The target is the bacterial PRTRC system protein C.

Target sequence: MAIQTTTLTRSFSYGGMTLPDPGKSLSLEDVRDVYAAAYPELVSASIEGPEKRGDNLIYTFKKGVGTKG

Starting antibody Fv, numbered sequentially along each chain: VH: EVQLVESGGGLVQPGGSLRLSCAASGFTGIEFMMNWVRQAPGKGLEWVGEILSLKKGNTTHYAESVKGRFTISRDDSKNSLYLQMNSLKTEDTAVYYCARMELVPGSGGTSGWVMDPWGQGTTVTVSS VL: DIVMTQTPLSLSVTPGQPASISCKSSQSLDHPVLPPNLNWVLQKPGQSPQRLIYEASNRASGVPDRFSGSGSGTDFTLKISRVEAEDVGVYYCMQGDVPYTFGQGTKLEIK

Modelled complex:
Amino acid sequence: MAIQTTTLTRSFSYGGMTLPDPGKSLSLEDVRDVYAAAYPELVSASIEGPEKRGDNLIYTFKKGVGTKG
Amino acid sequence: EVQLVESGGGLVQPGGSLRLSCAASGFTGIEFMMNWVRQAPGKGLEWVGEILSLKKGNTTHYAESVKGRFTISRDDSKNSLYLQMNSLKTEDTAVYYCARMELVPGSGGTSGWVMDPWGQGTTVTVSS
Amino acid sequence: DIVMTQTPLSLSVTPGQPASISCKSSQSLDHPVLPPNLNWVLQKPGQSPQRLIYEASNRASGVPDRFSGSGSGTDFTLKISRVEAEDVGVYYCMQGDVPYTFGQGTKLEIK
């Protein structure tokens, strides 16, 4: 292999579903906002992780406790 | 029924300005990721830019060819998306489409983003 | 930017026969836990683009099952098992990582 990069990717999980990263420059809270358009219950979801799997970081949205900022 | 309707196209001289509108109906499209895509006469599709509707405010990204000259904005009260085009060049001549990114279920427990719907387009001609 | 290269640029097909369109990306579109973010759109004559395939192989809603997508890495293919008259138009592949980029398009015509 002539060129090797160590670029980490992100993905997201909610309810057992794997969700793509909608924008690499977005904060985790911004990604939650994007997905809250499709899943309104995510507005107050906590963000757990990351769980590292290879060069991918998995963040999980969990219902339960929302913290107003 | 989800629809997008572009308007505001026309004939303009190089160096001029023009503002395109994209009216959304059948959804609260202002809450989704929105895009502008253009097609020069006889040519293929070229992405122009995107706007993301976030709680903190809108975030925009642009193709290098239009950066600094074009601005995407939105007006929630009119459920509309705008493209302000300044310092227009003959190379900007195209049909301009707006399009929504829709999250849809994929196979195997995944979801994906689909560019759907597209508007019918509005024509911009930049010519002396 | 990721360059998307389609072949052929023009394709003339007898109705009922298969068609195949290749799309190559300048960088791998592989993801460790997700399908490649590779899309196909169709622009019928006089119409705006419409969705066909997302994530390389998933048919969008309302797309007939004669359309199929496949591929990984840098090599992707759209196949039409039996071309119908309504399939005429220009097919574009698009990679879905900002800045989004399209292939040059493949014009499908009926013989």

All structures and binding effects described here are computed predictions, not measurements.

Might VH p.Ser111Met make this antibody a weaker binder? Not weaker; it is predicted to be far stronger. In CDR-H3, Ser111 makes a backbone-to-backbone hydrogen bond with Thr18 on a target strand. Methionine keeps that bond and adds packing against the target's Met17 and Leu19, while VL Leu34 loses contact with Leu19. Covering these hydrophobic side chains probably explains the gain. This mutant becomes the incumbent, the design on which further mutations are made and judged.

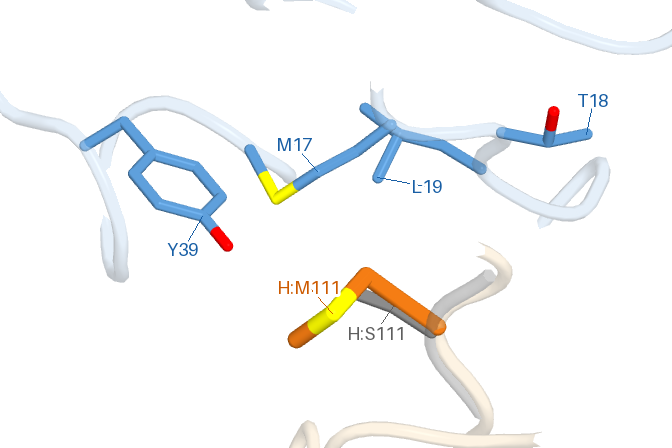
VH p.Ser111Met is shown with the old side chain in gray, the new one in orange, and target Met17, Thr18, Leu19 and Tyr39 in blue. Each close-up shows one of several predicted models, with close polar atoms joined by dashes; some don't hold up in repeat predictions, and the text doesn't count them.

Does binding survive VH p.Leu103Arg intact? No, predicted binding weakens sharply. Leu103, in CDR-H3, rests against the target's Tyr35 and Tyr39. With arginine the complex cannot be modelled reliably, so its contacts are unknown, but a long, charged side chain may fit poorly where leucine meets these rings.

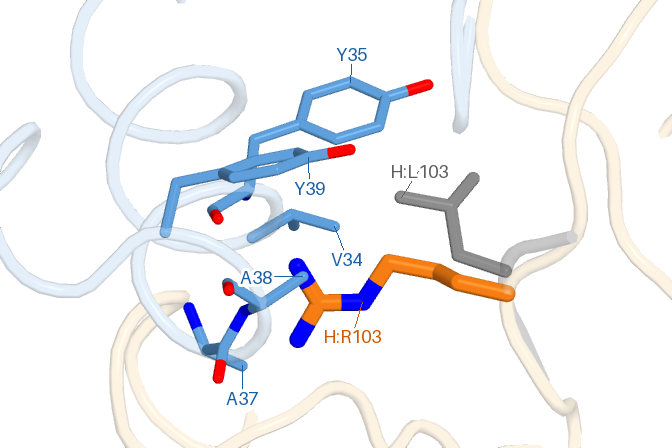
VH p.Leu103Arg is overlaid on the incumbent's pose near target Tyr35, Ala38 and Tyr39.

Briefly: VH p.Ile30Arg and binding? The mutation is expected to impair it. Neither isoleucine nor arginine at this CDR-H1 position keeps a consistent contact with the target. VH Lys56 loses its packing against the target's Asp30, which suggests an indirect effect, though the contacts do not explain how it arises.

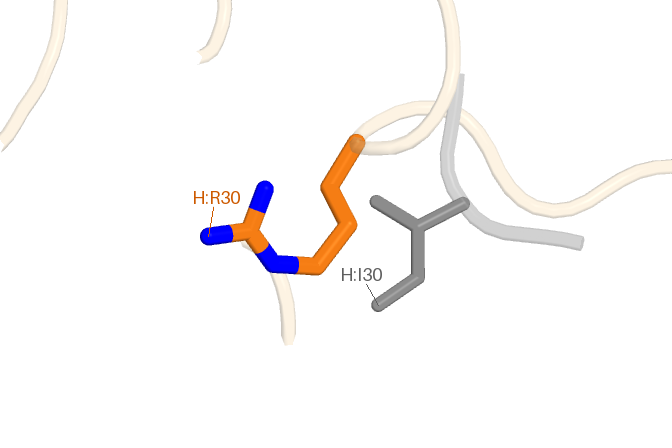
VH p.Ile30Arg is shown with no target residue near enough to draw.

Would VH p.Leu54Lys make for a weaker binder? Yes, a much weaker one in the prediction. Leu54, in CDR-H2, lies against Asp30 on a target helix, whereas lysine finds no lasting partner. VH Lys56 also loses its salt bridge and packing with Asp30, and VH Lys55 loses its backbone hydrogen bond to the target's Asp33. VH Leu52, Lys55 and Thr110 gain contacts with target Val34, Val43 and Thr18, respectively, but these apparently cannot compensate. A positive charge placed near an aspartate does not necessarily pair with it.

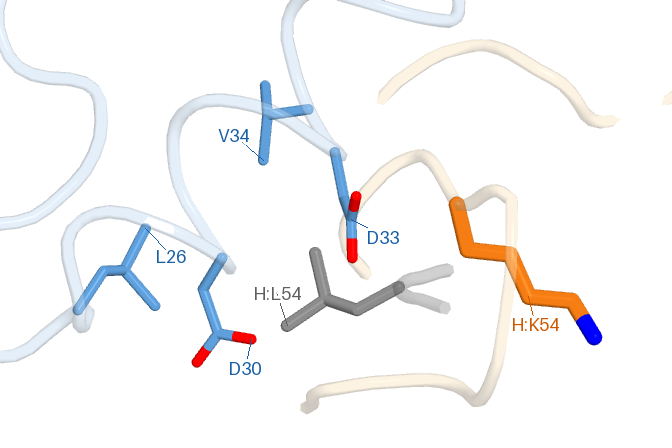
VH p.Leu54Lys is shown beside target Leu26, Asp30, Asp33 and Val34.

Does binding come through VH p.Leu52Gly intact? No, modelled binding falls steeply. Glycine removes the CDR-H2 side chain that touches Leu26 in a target loop. Although VH Leu54 now reaches the target's Val34, the Lys55 bond to target Asp33 and the Lys56 contacts with target Asp30 disappear again. Leu52 may both supply hydrophobic contact and steady its own loop.

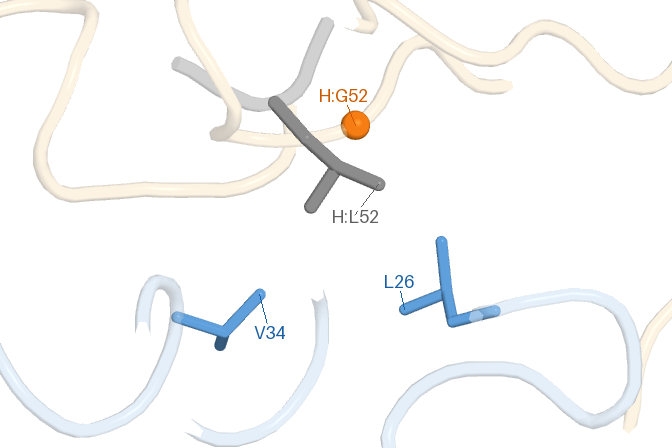
VH p.Leu52Gly is shown beside target Leu26 and Val34.

In short, what does VH p.Leu103Phe do to binding? It is predicted to impair it severely. Leucine's packing against target Tyr35 and Tyr39 gives way to a complex too uncertain to interpret. Phenylalanine is also hydrophobic, so size or shape probably matters here as well.

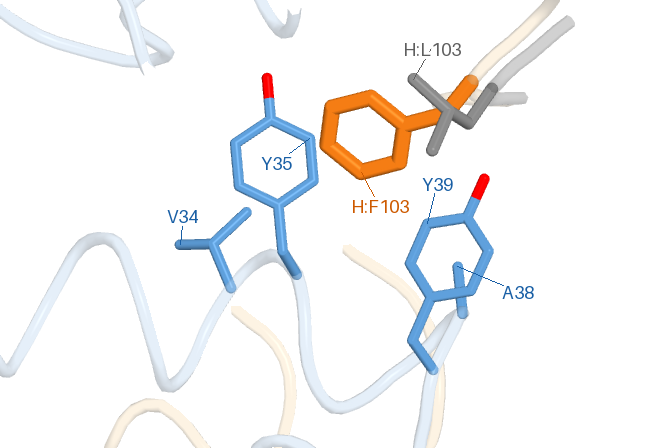
VH p.Leu103Phe is overlaid on the incumbent's pose near target Val34, Tyr35, Ala38 and Tyr39.

Is the antibody a weaker binder with VH p.Lys56Asn? Yes, it is computed to be weaker. In CDR-H2, lysine packs against the target's Asp30 and forms a salt bridge with it. Asparagine instead hydrogen-bonds to that residue's backbone and touches target Asp33, while VH Thr110 gains contact with target Thr18. These neutral contacts seem not to replace the charge pair.

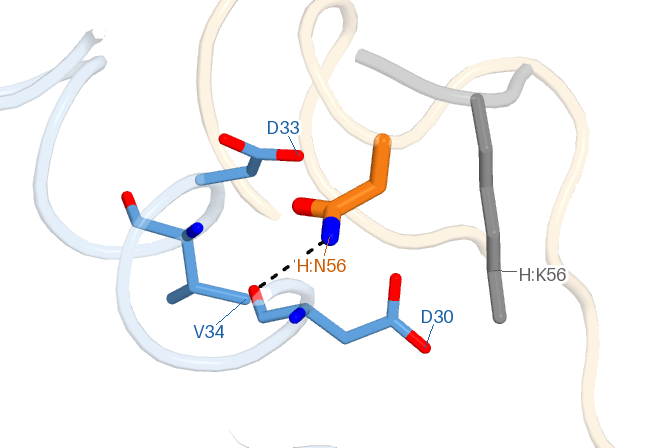
VH p.Lys56Asn is shown near target Asp30, Asp33 and Val34, with the incumbent overlaid on the mutant's pose.

Does binding withstand VH p.Leu103Trp? No, it is expected to weaken greatly. Tryptophan yields no trustworthy placement to compare with leucine's against target Tyr35 and Tyr39. Arginine, phenylalanine and tryptophan are all larger than leucine, so limited room is a plausible common cause.

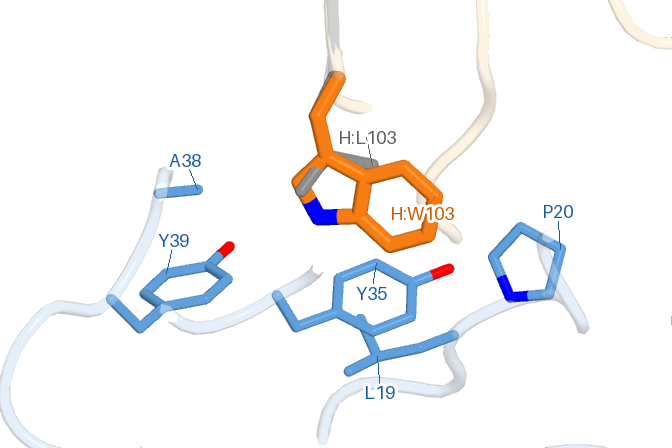
VH p.Leu103Trp is overlaid on the incumbent's pose near target Leu19, Pro20, Tyr35 and Tyr39.

Briefly: VL p.His31Asp and binding? Impaired, according to the prediction. In the incumbent, this CDR-L1 histidine sits against the target's Thr9 and hydrogen-bonds to its Asn56 and the backbone of its Arg10. Aspartate only grazes Thr9 and Asn56, though VL Val33 picks up contact with Asn56. The shorter, charged side chain probably cannot reproduce the ring's packing and hydrogen bonds.

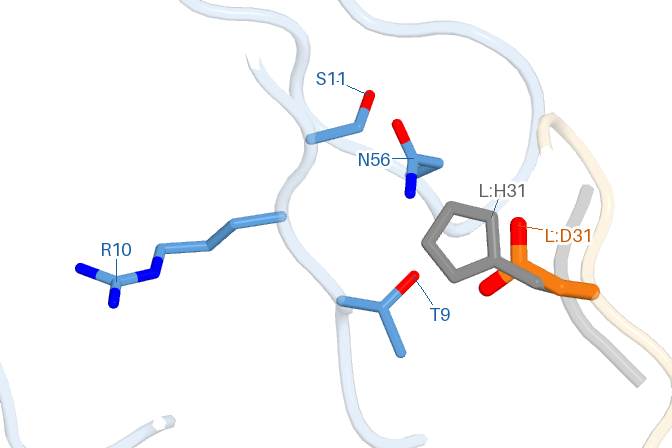
VL p.His31Asp is shown beside target Thr9, Arg10, Ser11 and Asn56.

Might VH p.Met111Thr leave the antibody a weaker binder? Yes, predicted binding is far weaker. Methionine covers the target's Met17 and Leu19 while its backbone bonds to Thr18; with threonine, no dependable binding arrangement emerges. A short, polar side chain is presumably a poor match for this hydrophobic patch, as the starting serine also suggests.

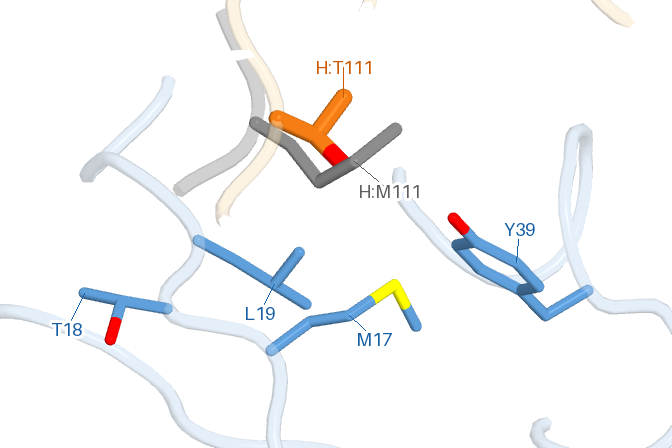
VH p.Met111Thr is overlaid on the incumbent's pose near target Met17, Thr18, Leu19 and Tyr39.

Does binding survive VH p.Met111Val intact? No, it weakens in the model. Valine retains the backbone bond with target Thr18 and the packing against Leu19, but misses Met17. The penalty is smaller than with the similarly shaped threonine, suggesting that nonpolar character helps and that methionine's reach helps further.

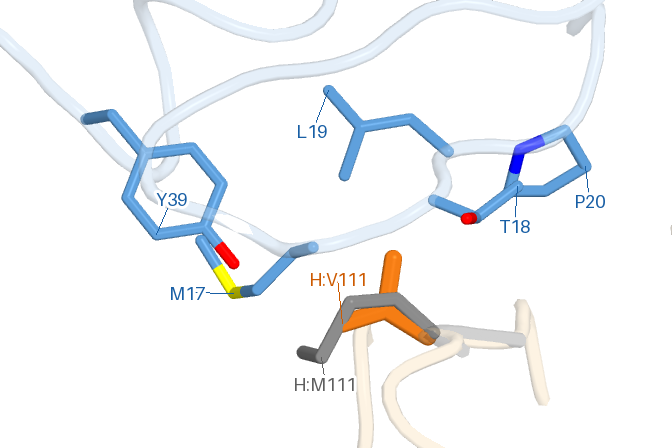
VH p.Met111Val is shown beside target Met17, Thr18, Leu19 and Pro20.

In brief, how does VH p.Gly109Asn affect binding? It has essentially no predicted effect. Both residues bond to the backbone of target Thr18 through their own backbone, which may be why this CDR-H3 position tolerates the added side chain. With no clear gain, the incumbent keeps glycine.

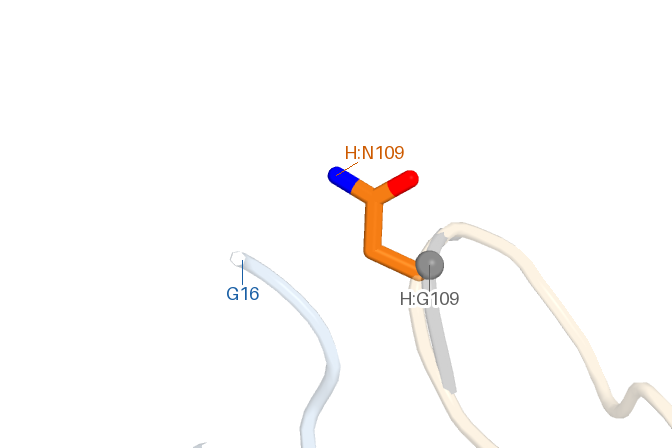
VH p.Gly109Asn is shown beside target Gly16.

Would VH p.Thr110Tyr make this a weaker binder? Yes, weaker binding is expected. Thr110, in CDR-H3, only brushes the target's Thr18, whereas tyrosine packs against it. The contacts do not explain the decline, but they show that more contact need not mean a better design.

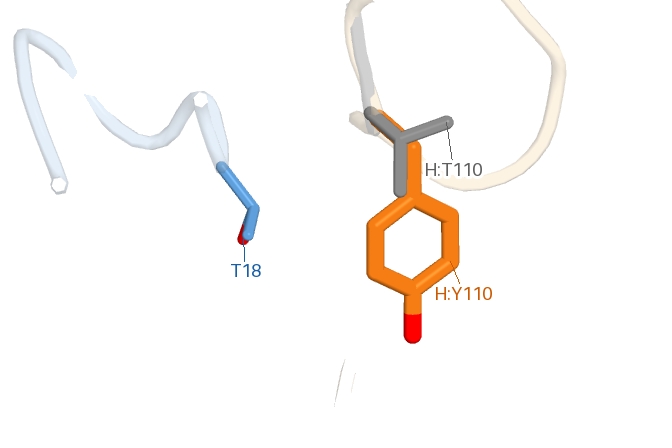
VH p.Thr110Tyr is shown beside target Thr18.

Does binding stay intact with VH p.Lys55Trp? No, computed binding weakens. This CDR-H2 lysine lies near the target's like-charged Arg32, yet its backbone hydrogen-bonds to target Asp33. Tryptophan removes the charge and trades that bond for packing against Asp33. VL Asp97 gains a salt bridge with target Lys24, while VH Lys56 loses its packing against target Asp30. Disturbing the loop's hold on the helix may cost more than relieving the repulsion returns.

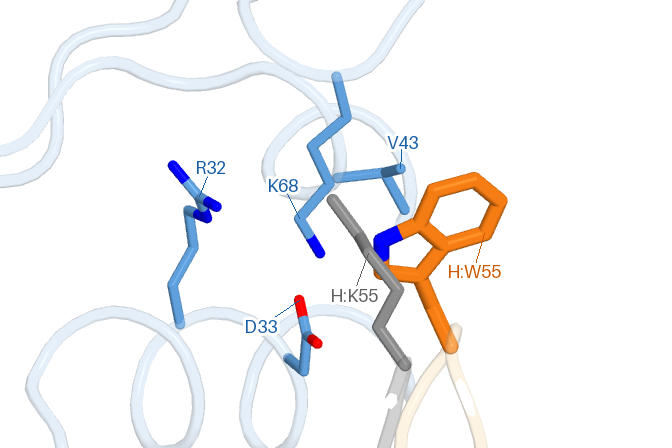
VH p.Lys55Trp is shown beside target Arg32, Asp33, Val43 and Lys68.

Briefly: VH p.Phe32Pro and binding? The mutation is predicted to improve it. In CDR-H1, phenylalanine touches Ala37 on the target helix, and proline contacts both Ala37 and Val34. Its compact ring may fit this nonpolar surface more closely, and may also stiffen the loop. This mutant becomes the incumbent.

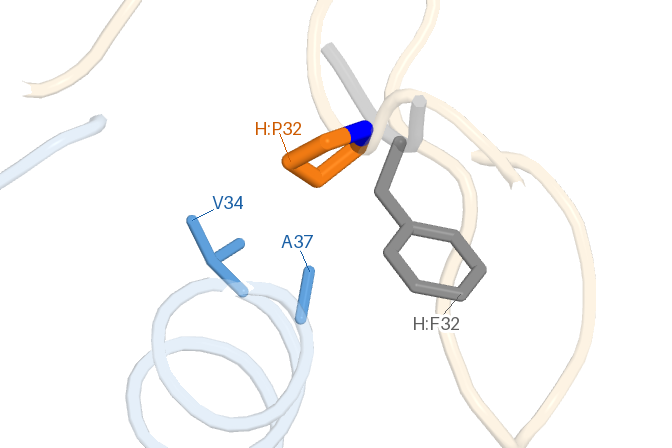
VH p.Phe32Pro is shown beside target Val34 and Ala37.

The best design of the series carries VH p.Phe32Pro + p.Ser111Met. Its interface is modelled with confidence, and it is predicted to bind far better than the starting antibody.

Final sequence: VH: EVQLVESGGGLVQPGGSLRLSCAASGFTGIEPMMNWVRQAPGKGLEWVGEILSLKKGNTTHYAESVKGRFTISRDDSKNSLYLQMNSLKTEDTAVYYCARMELVPGSGGTMGWVMDPWGQGTTVTVSS VL: DIVMTQTPLSLSVTPGQPASISCKSSQSLDHPVLPPNLNWVLQKPGQSPQRLIYEASNRASGVPDRFSGSGSGTDFTLKISRVEAEDVGVYYCMQGDVPYTFGQGTKLEIK

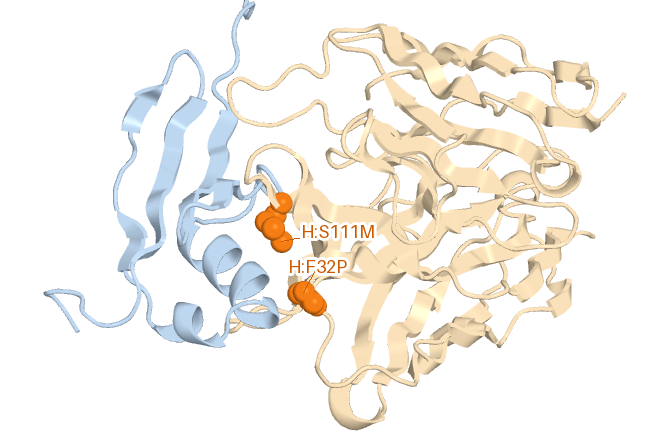
The whole complex is shown with the target in pale blue, the antibody in pale orange and the side chains of VH p.Phe32Pro + p.Ser111Met as orange spheres.

Against this target, the predictions favor nonpolar side chains of well-matched size. In VH, that means a long, flexible methionine at 111 across target Met17 and Leu19, leucine at 103 against target Tyr35 and Tyr39, and a compact proline at 32 against target Val34 and Ala37. The backbones of VH Gly109 and Met111 pair with target Thr18. VH Met33 and Trp113 and VL Leu34 add packing, although no mutant tests them.

Around the target's acidic Asp30 and Asp33, the predictions favor an undisturbed CDR-H2, with leucines at 52 and 54, the backbone hydrogen bond from Lys55 and a positive charge at 56. In VL, they favor histidine at 31 for its packing and hydrogen bonds.

They disfavor larger residues at VH 103, short or polar ones at VH 111, arginine at VH 30, bulky aromatics at VH 55 and 110, and mutations that gain scattered contacts at the expense of the existing hydrogen bonds or the salt bridge to target Asp30.